Scientist: How does this starting design, a 70-residue minibinder, sit on its target, a thiol-disulfide isomerase/thioredoxin from Eubacteriales?

Target: MSSNATCYIGVTQNTQEGSQTNQDAEKEEMKAPDFTVLDADGNSVNLSDLFGKPIVLNFWASWCPPCKSKMPEFNEVYEEVGEDITFMMVDLADGQRETKEKGAQYVKDQGFSFPVYFDTKQDAVSKYGIASIPTTIFIDKDGYIVTGAEGAIGVKTLQKGIDLIK

Starting binder: QIIDVKLIYYNAIPDDEIKKKLKKIAKRFIERAEEFLKDVDDDDDIKGVFFWTSLGGNKYAFRIPYKLNQ

Predicted structure:
């Protein structure tokens, strides 16, 4: 019964005419909604701070088995292309089921080298309406969302998404 | 396999003119989704592919559900 709008929080009331989107009327892709998360040192980072290279944005948590099963493959690809493609691995650190400490410890224990970020204020998850994890979003160097995949993806699918944004 | 394309709107129901433009955009997104899903590994667990667009100051998403070929 719910409308198709239940896939994204805040689905009504934002009808801003004449914004920057008019300059992008022919652009098929949407400018990626900005958000603020913490890096491993506790510093605030905005998604828009990372624009300039294509971005692989991934939402995960250490309690999520399908997330964890594919993270080694994400790390493998990161080690191959990470100088040219930004990885933003966002841990849904809600302070309940997942904490920044649990997520950080998991990454340390696994020896992953990709950069991790912590959505401690639920800003990223709410802006993107994340209803299930893992979810991976592919953003081009100009900050436009090209596509996203809901579910666990491995190296082959990850490379295809990267090819779309590089 | 791609089954149906669903339009998801975030802040406004599109009028007929916007719907026409969205249909043209959707055709291009479906083609991209078909290429993206071509030869997907069996051990991936993809539930759907999303494409986002901004038109007339509003945000729209196309969710293309994916049925696992198991």
């Amino acid at each position: 019964m719910s409308s198709n709008a239940t896939c994204y929080i805040g689905v009504t009331q934002n009808t801003q005419e004449g914004s920057q989107t008019n300059q992008d009327a022919e652009k098929e892709e949407m400018k990626a909604p900005d958000f603020t998360v913490l890096d491993a040192d506790g510093n605030s980072v905005n998604l828009s701070d990372l624009f300039g290279k294509p971005i692989v944005l991934n939402f995960w948590a250490s309690w999520c088995p399908p997330c964890k099963s594919k993270m080694p493959e994400f790390n493998e690809v990161y080690e191959e292309v990470g100088e040219d493609i930004t990885f933003m691995m966002v841990d849904l650190a809600d302070g309940q089921r997942e904490t920044k400490e649990k997520g950080a410890q998991y990454v340390k224990d696994q020896g992953f080298s990709f950069p991790v970020y912590f959505d401690t204020k639920q800003d990223a998850v709410s802006k993107y309406g994340i209803a299930s994890i893992p979810t991976t979003i592919f953003i081009d160097k100009d900050g436009y969302i090209v596509t996203g995949a809901e579910g666990a993806i491995g190296v082959k699918t990850l490379q295809k998404g990267i090819d779309l944004i590089k | 396999q791609i089954i149906d394309v669903k339009l998801i709107y975030y802040n406004a129901i599109p009028d007929d003119e916007i719907k026409k433009k969205l249909k043209k955009i959707a055709k291009r997104f479906i083609e991209r989704a078909e290429e993206f899903l071509k030869d997907v590994d069996d051990d991936d667990d993809i539930k759907g592919v999303f494409f986002w667009t901004s038109l007339g100051g509003n945000k729209y998403a196309f969710r293309i559900p994916y049925k696992l070929n198991q």

Colleague: The structures and binding outcomes are all computed, not measured. The binder's second strand pairs with the target's backbone around Gly148 and Glu150. Its helix sets Phe36 against target Thr157 and Lys160, and an acidic loop reaches target Lys70 and Gly154.

Scientist: The first candidate combines Tyr10 to Phe, Leu37 to Met, Phe51 to Asn and Lys59 to Ser. The first two graze target Val11 and Lys160, and the others rest on Thr147 and Met30. How would engagement change?

Colleague: It is predicted to weaken, with no reliable placement of the binder. Lost packing may contribute, but no mutation can be singled out.

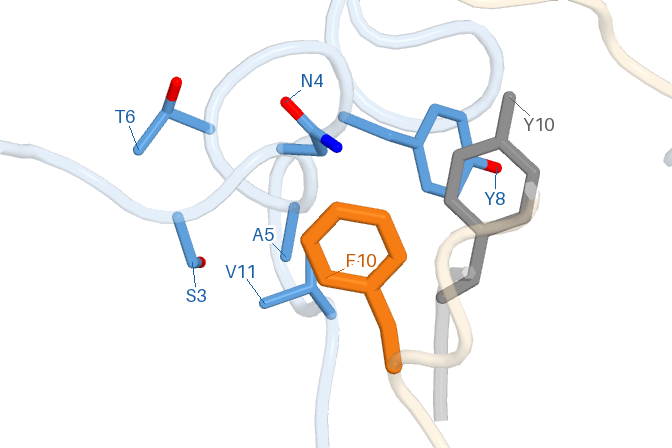
Tyr10 to Phe near target Tyr8 and Val11, with the old side chain gray, the new one orange and target residues blue. Here and below, any dashes link polar atoms that lie close in one sampled model; the text follows the consensus of the predictions, so the two can differ.

Scientist: Is Tyr10 to Leu alone, replacing that light touch on target Val11, a stronger binder?

Colleague: No, equivalent in prediction. The binder shifts, leucine brushes target Lys127 to Gly129, and hydrogen bonds to target Val146 and Met30 disappear. The ring seems dispensable here.

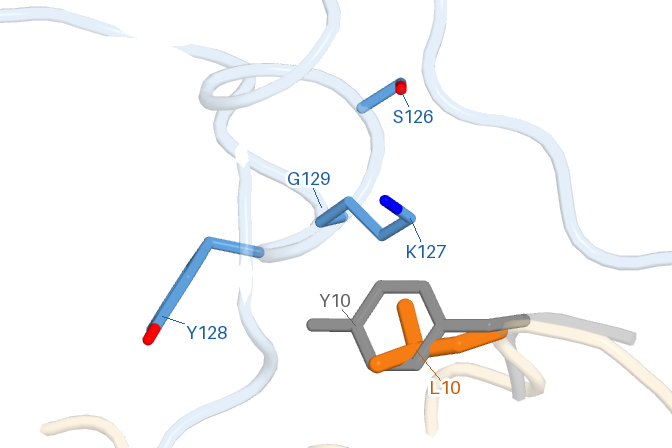
Tyr10 to Leu beside target Lys127, Tyr128 and Gly129.

Scientist: Loop residue Asp41 lies against target Lys156. Could you check whether Asp41 to Ile makes a stronger partner?

Colleague: Yes, a stronger predicted partner, and it becomes the baseline. Isoleucine only skims that lysine and the repositioned binder loses some hydrogen bonds, so the contacts don't explain the gain.

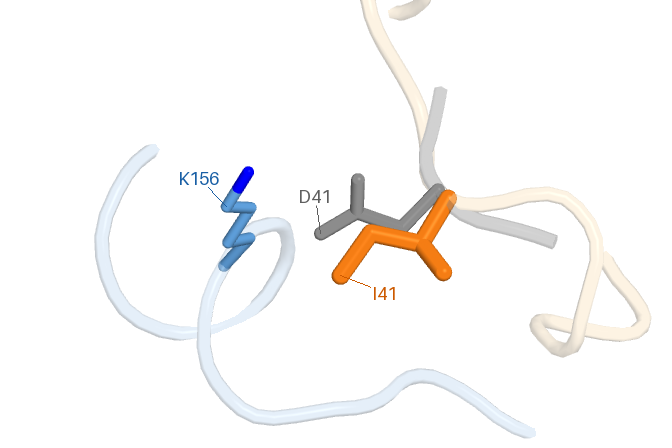
Asp41 to Ile beside target Lys156.

Scientist: Phe51, on the pairing strand, rests on target Thr147. What would Phe51 to Tyr do to engagement?

Colleague: It strengthens greatly in the prediction, so tyrosine is carried forward. It now also covers target Val146 and hydrogen-bonds to Thr147. The added hydroxyl plausibly suits that polar neighbor.

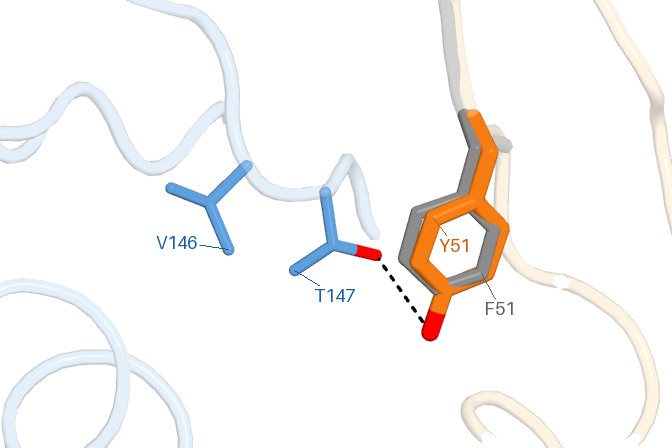
Phe51 to Tyr with target Val146 and Thr147.

Scientist: Take Ile3 to Thr, Glu31 to Lys, Gly48 to Ala and Ala61 to Lys. Only Gly48 has a steady contact, pairing with target Glu150's backbone. Is this candidate stronger?

Colleague: Yes, it is predicted stronger, and all four join the baseline. Ala48 keeps the pairing, while Lys61 hydrogen-bonds to the backbone of target Tyr128 and Gly129. That longer reach may help, but its effect isn't isolated.

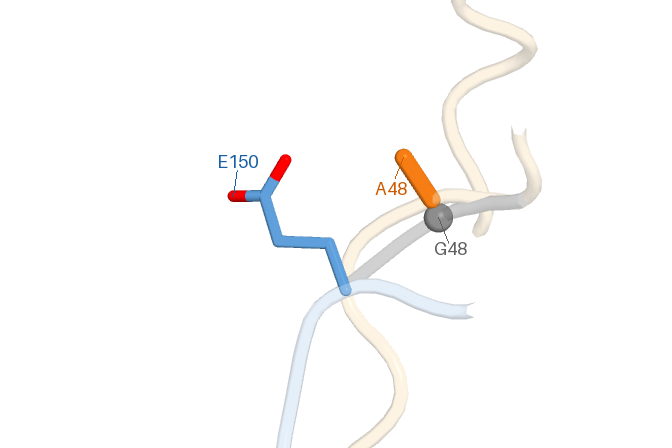
Gly48 to Ala beside target Glu150.

Scientist: Thr53 hydrogen-bonds to target Glu28's backbone. Would Thr53 to Val give the target a stronger partner?

Colleague: No, a weaker one computationally. Valine just grazes target Met30, and binder Arg32 loses its salt bridge to target Glu29. Valine has threonine's shape without its hydroxyl, suggesting that the hydrogen bond matters.

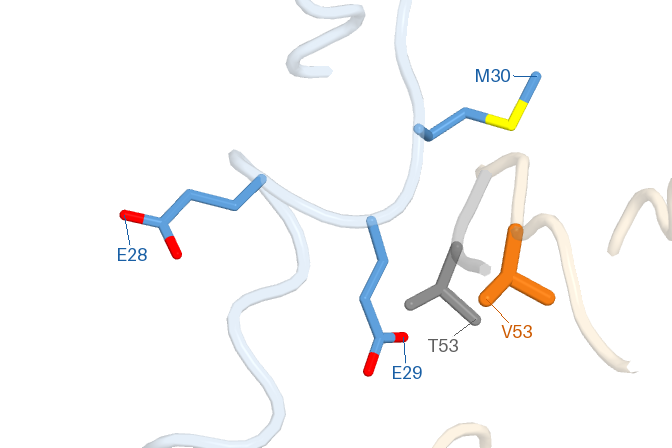
Thr53 to Val near target Glu28, Glu29 and Met30.

Scientist: Ser54 lightly touches target Glu28 and Met30. How does Ser54 to Asp affect engagement?

Colleague: Predicted engagement weakens. The binder sits differently, and aspartate finds no lasting contact. A negative charge may be unwelcome beside this acidic target loop.

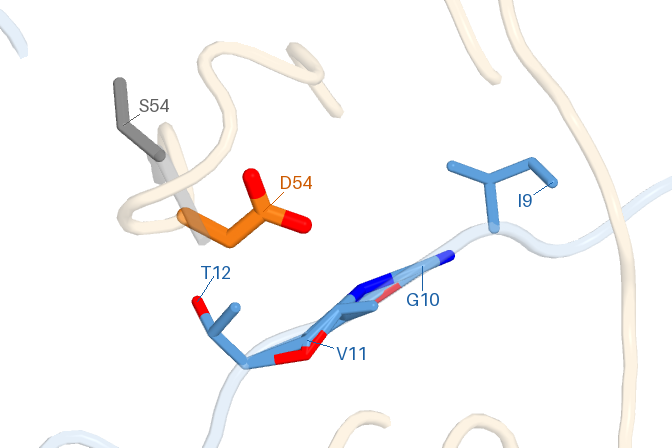
Ser54 to Asp with target Ile9 through Thr12.

Scientist: Tyr51 contacts target Val146 and hydrogen-bonds to Thr147. Is reverting it, Tyr51 to Phe, stronger than the baseline?

Colleague: No, about equivalent as modelled, and tyrosine stays. Phenylalanine keeps only the Thr147 packing, while binder Arg32 regains a hydrogen bond to target Val146. The hydroxyl's earlier advantage apparently depends on the surrounding sequence or pose.

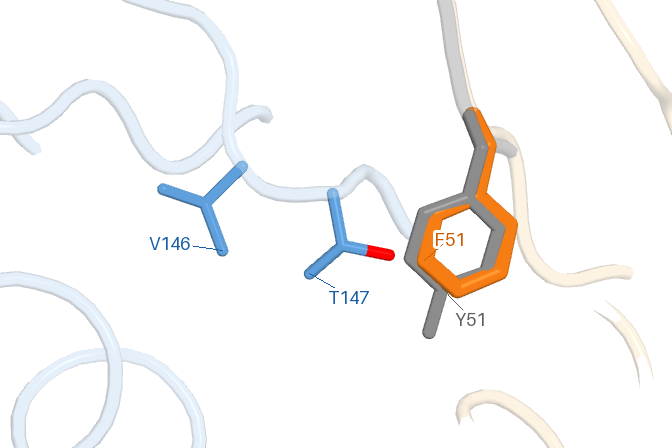
Tyr51 to Phe with target Val146 and Thr147.

Scientist: Phe50 bonds through its backbone to target Thr147 and Gly148, and lies over Gly148 and Glu150. Can you check whether Phe50 to Gly makes a stronger partner?

Colleague: No, a far weaker one by prediction, with no dependable pose. Glycine removes the packing and probably loosens the pairing strand.

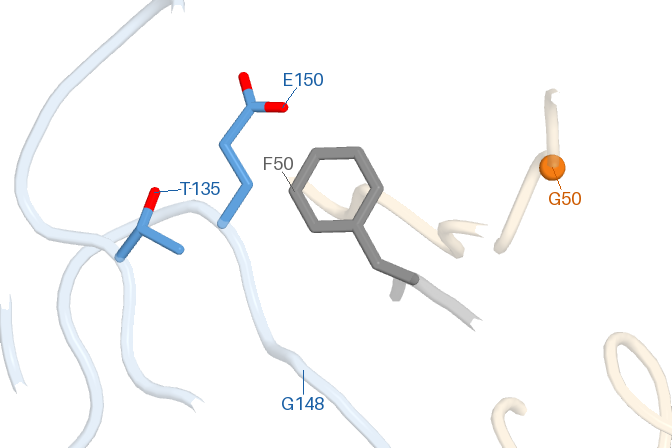
Phe50 to Gly near target Thr135, Gly148 and Glu150.

Scientist: In this baseline, Tyr10 hydrogen-bonds to target Tyr128's backbone. How would Tyr10 to Arg change engagement?

Colleague: It is expected to weaken sharply. Arginine makes no steady contact, and binder Arg32 loses its bridges to target Glu28 and Glu29. Since leucine was tolerated earlier, the charge may matter more than the missing ring.

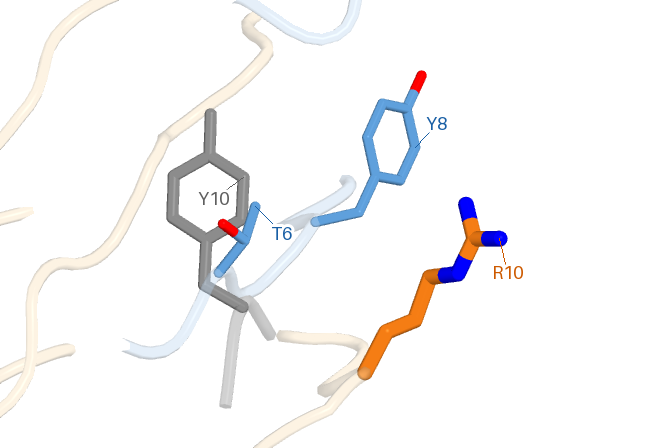
Tyr10 to Arg near target Thr6 and Tyr8.

Scientist: Leu22, in the helix, has no regular target contact. Does Leu22 to Gln bind more strongly?

Colleague: No, much more weakly in the prediction. Glutamine also stays off the target, yet the binder moves. Contacts don't explain this; perhaps leucine supports the binder's own core.

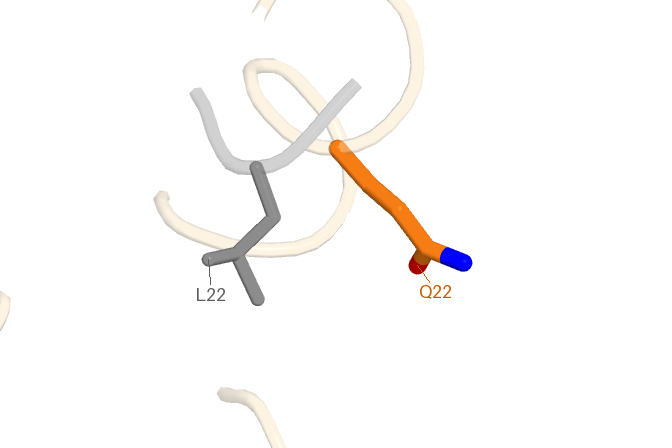
Leu22 to Gln, with no target residue close enough to draw.

Scientist: Back at Thr53 and its bond to target Glu28's backbone, does Thr53 to Phe offer a stronger partner?

Colleague: No, a far weaker predicted partner. The ring leans on Glu28 without that bond, and binder Phe50 loses its hydrogen bond to target Thr147. Like valine, it lacks the hydroxyl, and its bulk probably displaces the strand too.

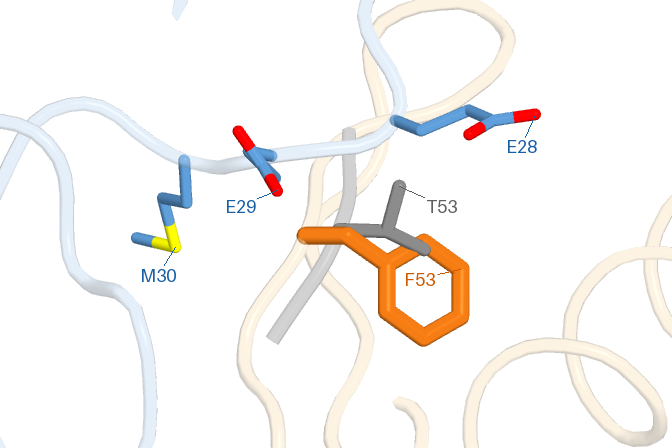
Thr53 to Phe near target Glu28, Glu29 and Met30.

Scientist: Phe36 nestles among target Thr157, Lys160, Gly161 and Leu164. What does Phe36 to Asn do to engagement?

Colleague: It weakens modelled engagement. Only this position's backbone bond to Lys160 survives, and binder Tyr51 loses its bond to target Thr147. A small polar side chain likely cannot cover this largely nonpolar patch.

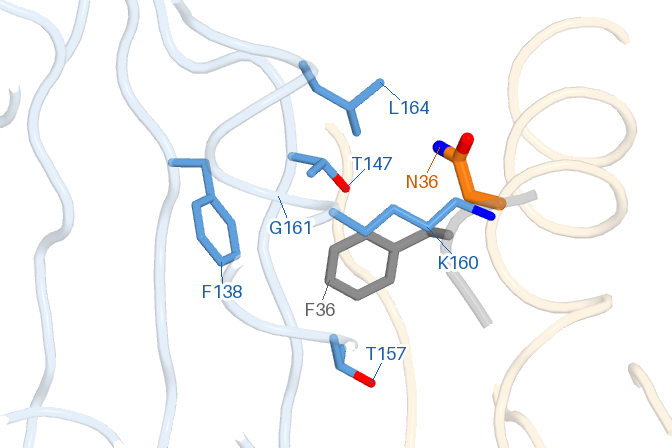
Phe36 to Asn amid target Phe138, Thr157, Lys160, Gly161 and Leu164.

Scientist: Consider Arg28 to Ser, Asp43 to Glu, Leu55 to Ile and Arg63 to Glu. The arginines form salt bridges with target Glu28 and Glu150, Asp43's backbone bonds to target Lys70, and Leu55 has no steady contact. Is the combination stronger?

Colleague: No, it is predicted weaker. Both bridges and the Lys70 bond vanish, and binder Glu63 sits near the like-charged target Glu150. Poorer charge matching is plausible, though the mutations can't be separated.

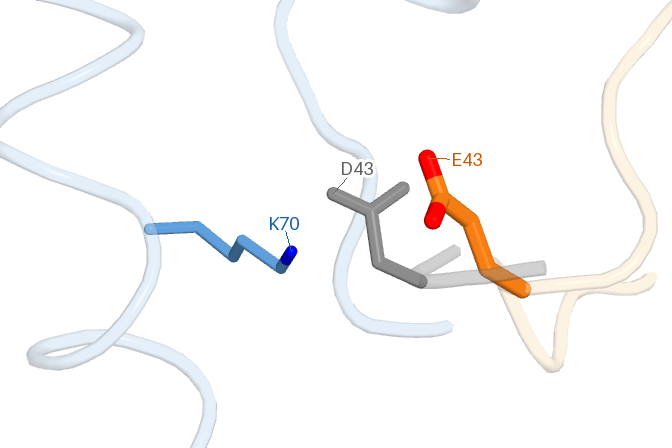
Asp43 to Glu near target Lys70.

Scientist: Asp44 touches target Ile153 and hydrogen-bonds to Thr157 and Gly154's backbone. Could you see whether Asp44 to Leu makes a stronger partner?

Colleague: No, a much weaker one in the model. Leucine loses those contacts, although neighboring loop residues find new ones. The carboxylate probably anchors the loop at the start of the target's helix, which a hydrocarbon side chain cannot do.

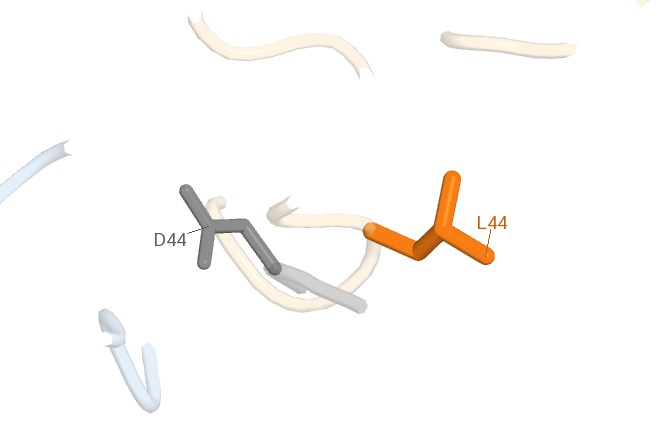
Asp44 to Leu, with no target residue near enough to show.

Scientist: Phe50 still covers target Gly148 and Glu150. How would Phe50 to Met alter engagement?

Colleague: Predicted engagement is essentially unchanged, so phenylalanine stays. Methionine preserves the backbone bonds and packing, and also reaches target Ala149. Compared with glycine, this suggests that nonpolar bulk matters more than aromaticity.

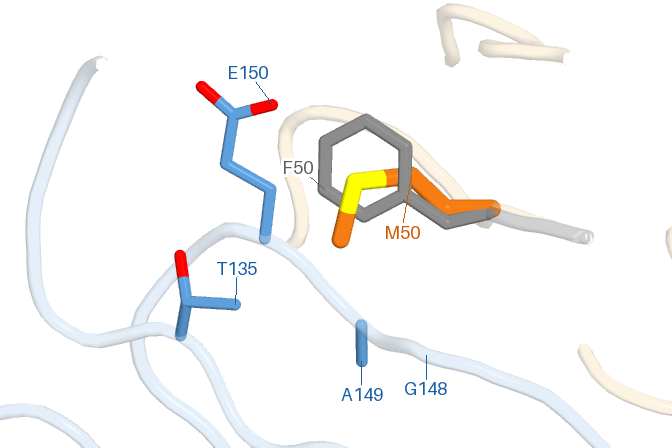
Phe50 to Met with target Gly148, Ala149 and Glu150.

Scientist: What about Leu7 to Ala, Lys21 to Arg, Leu55 to Ile and Tyr66 to Phe? None of those residues steadily contacts the target. Is that candidate stronger?

Colleague: No, weaker by prediction. Binder Arg21 bridges to target Glu26, and Ile55 meets target Ala25 and Glu26, but binder Asp44 loses target Ile153 and Gly154. Losing that anchor may outweigh the gains, though no single mutation can be blamed.

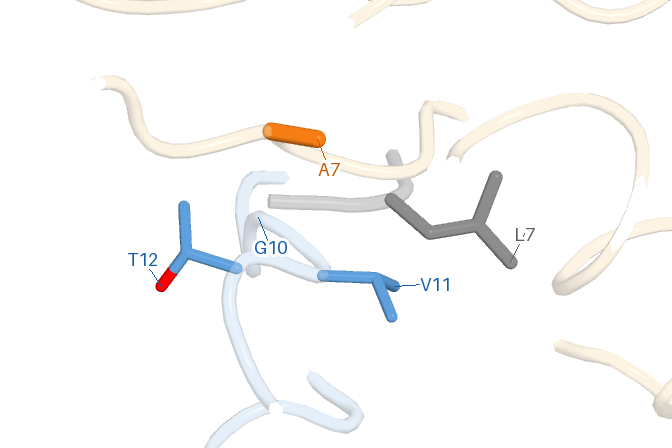
Leu7 to Ala near target Gly10, Val11 and Thr12.

Scientist: Which design comes out best overall?

Colleague: The baseline carrying Ile3 to Thr, Glu31 to Lys, Asp41 to Ile, Gly48 to Ala, Phe51 to Tyr and Ala61 to Lys. It is predicted to bind far better than the start, with a confidently modelled interface.

Final binder: QITDVKLIYYNAIPDDEIKKKLKKIAKRFIKRAEEFLKDVIDDDDIKAVFYWTSLGGNKYKFRIPYKLNQ

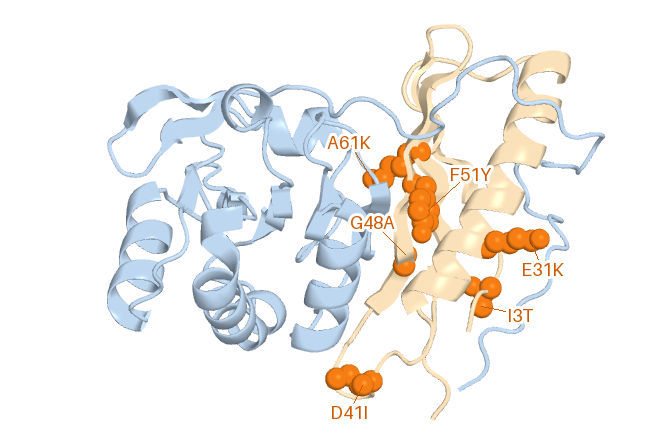
The final complex, with the target pale blue, the binder pale orange and the side chains changed from the start as orange spheres.

Scientist: So what does this target want from a binder?

Colleague: The predictions favor a strand paired along target Gly148 to Glu150, with nonpolar bulk at binder position 50, phenylalanine or methionine. They favor a ring at 51, where tyrosine helps in one setting and ties with phenylalanine in another. On either side, they favor binder Phe36 against the target's helix, Asp44 bonding at that helix's start, and Thr53's small hydroxyl-bearing side chain at target Glu28's backbone. Isoleucine beats aspartate at 41, for unclear reasons. Binder arginines facing the target's glutamates and Lys61 reaching its backbone look useful, though neither is tested alone.

At the binder's positions, the predictions argue against glycine at 50, asparagine at 36, nonpolar replacements at 44 or 53, aspartate at 54 and arginine at 10. They also favor keeping Leu22, even though it makes no steady contact with the target.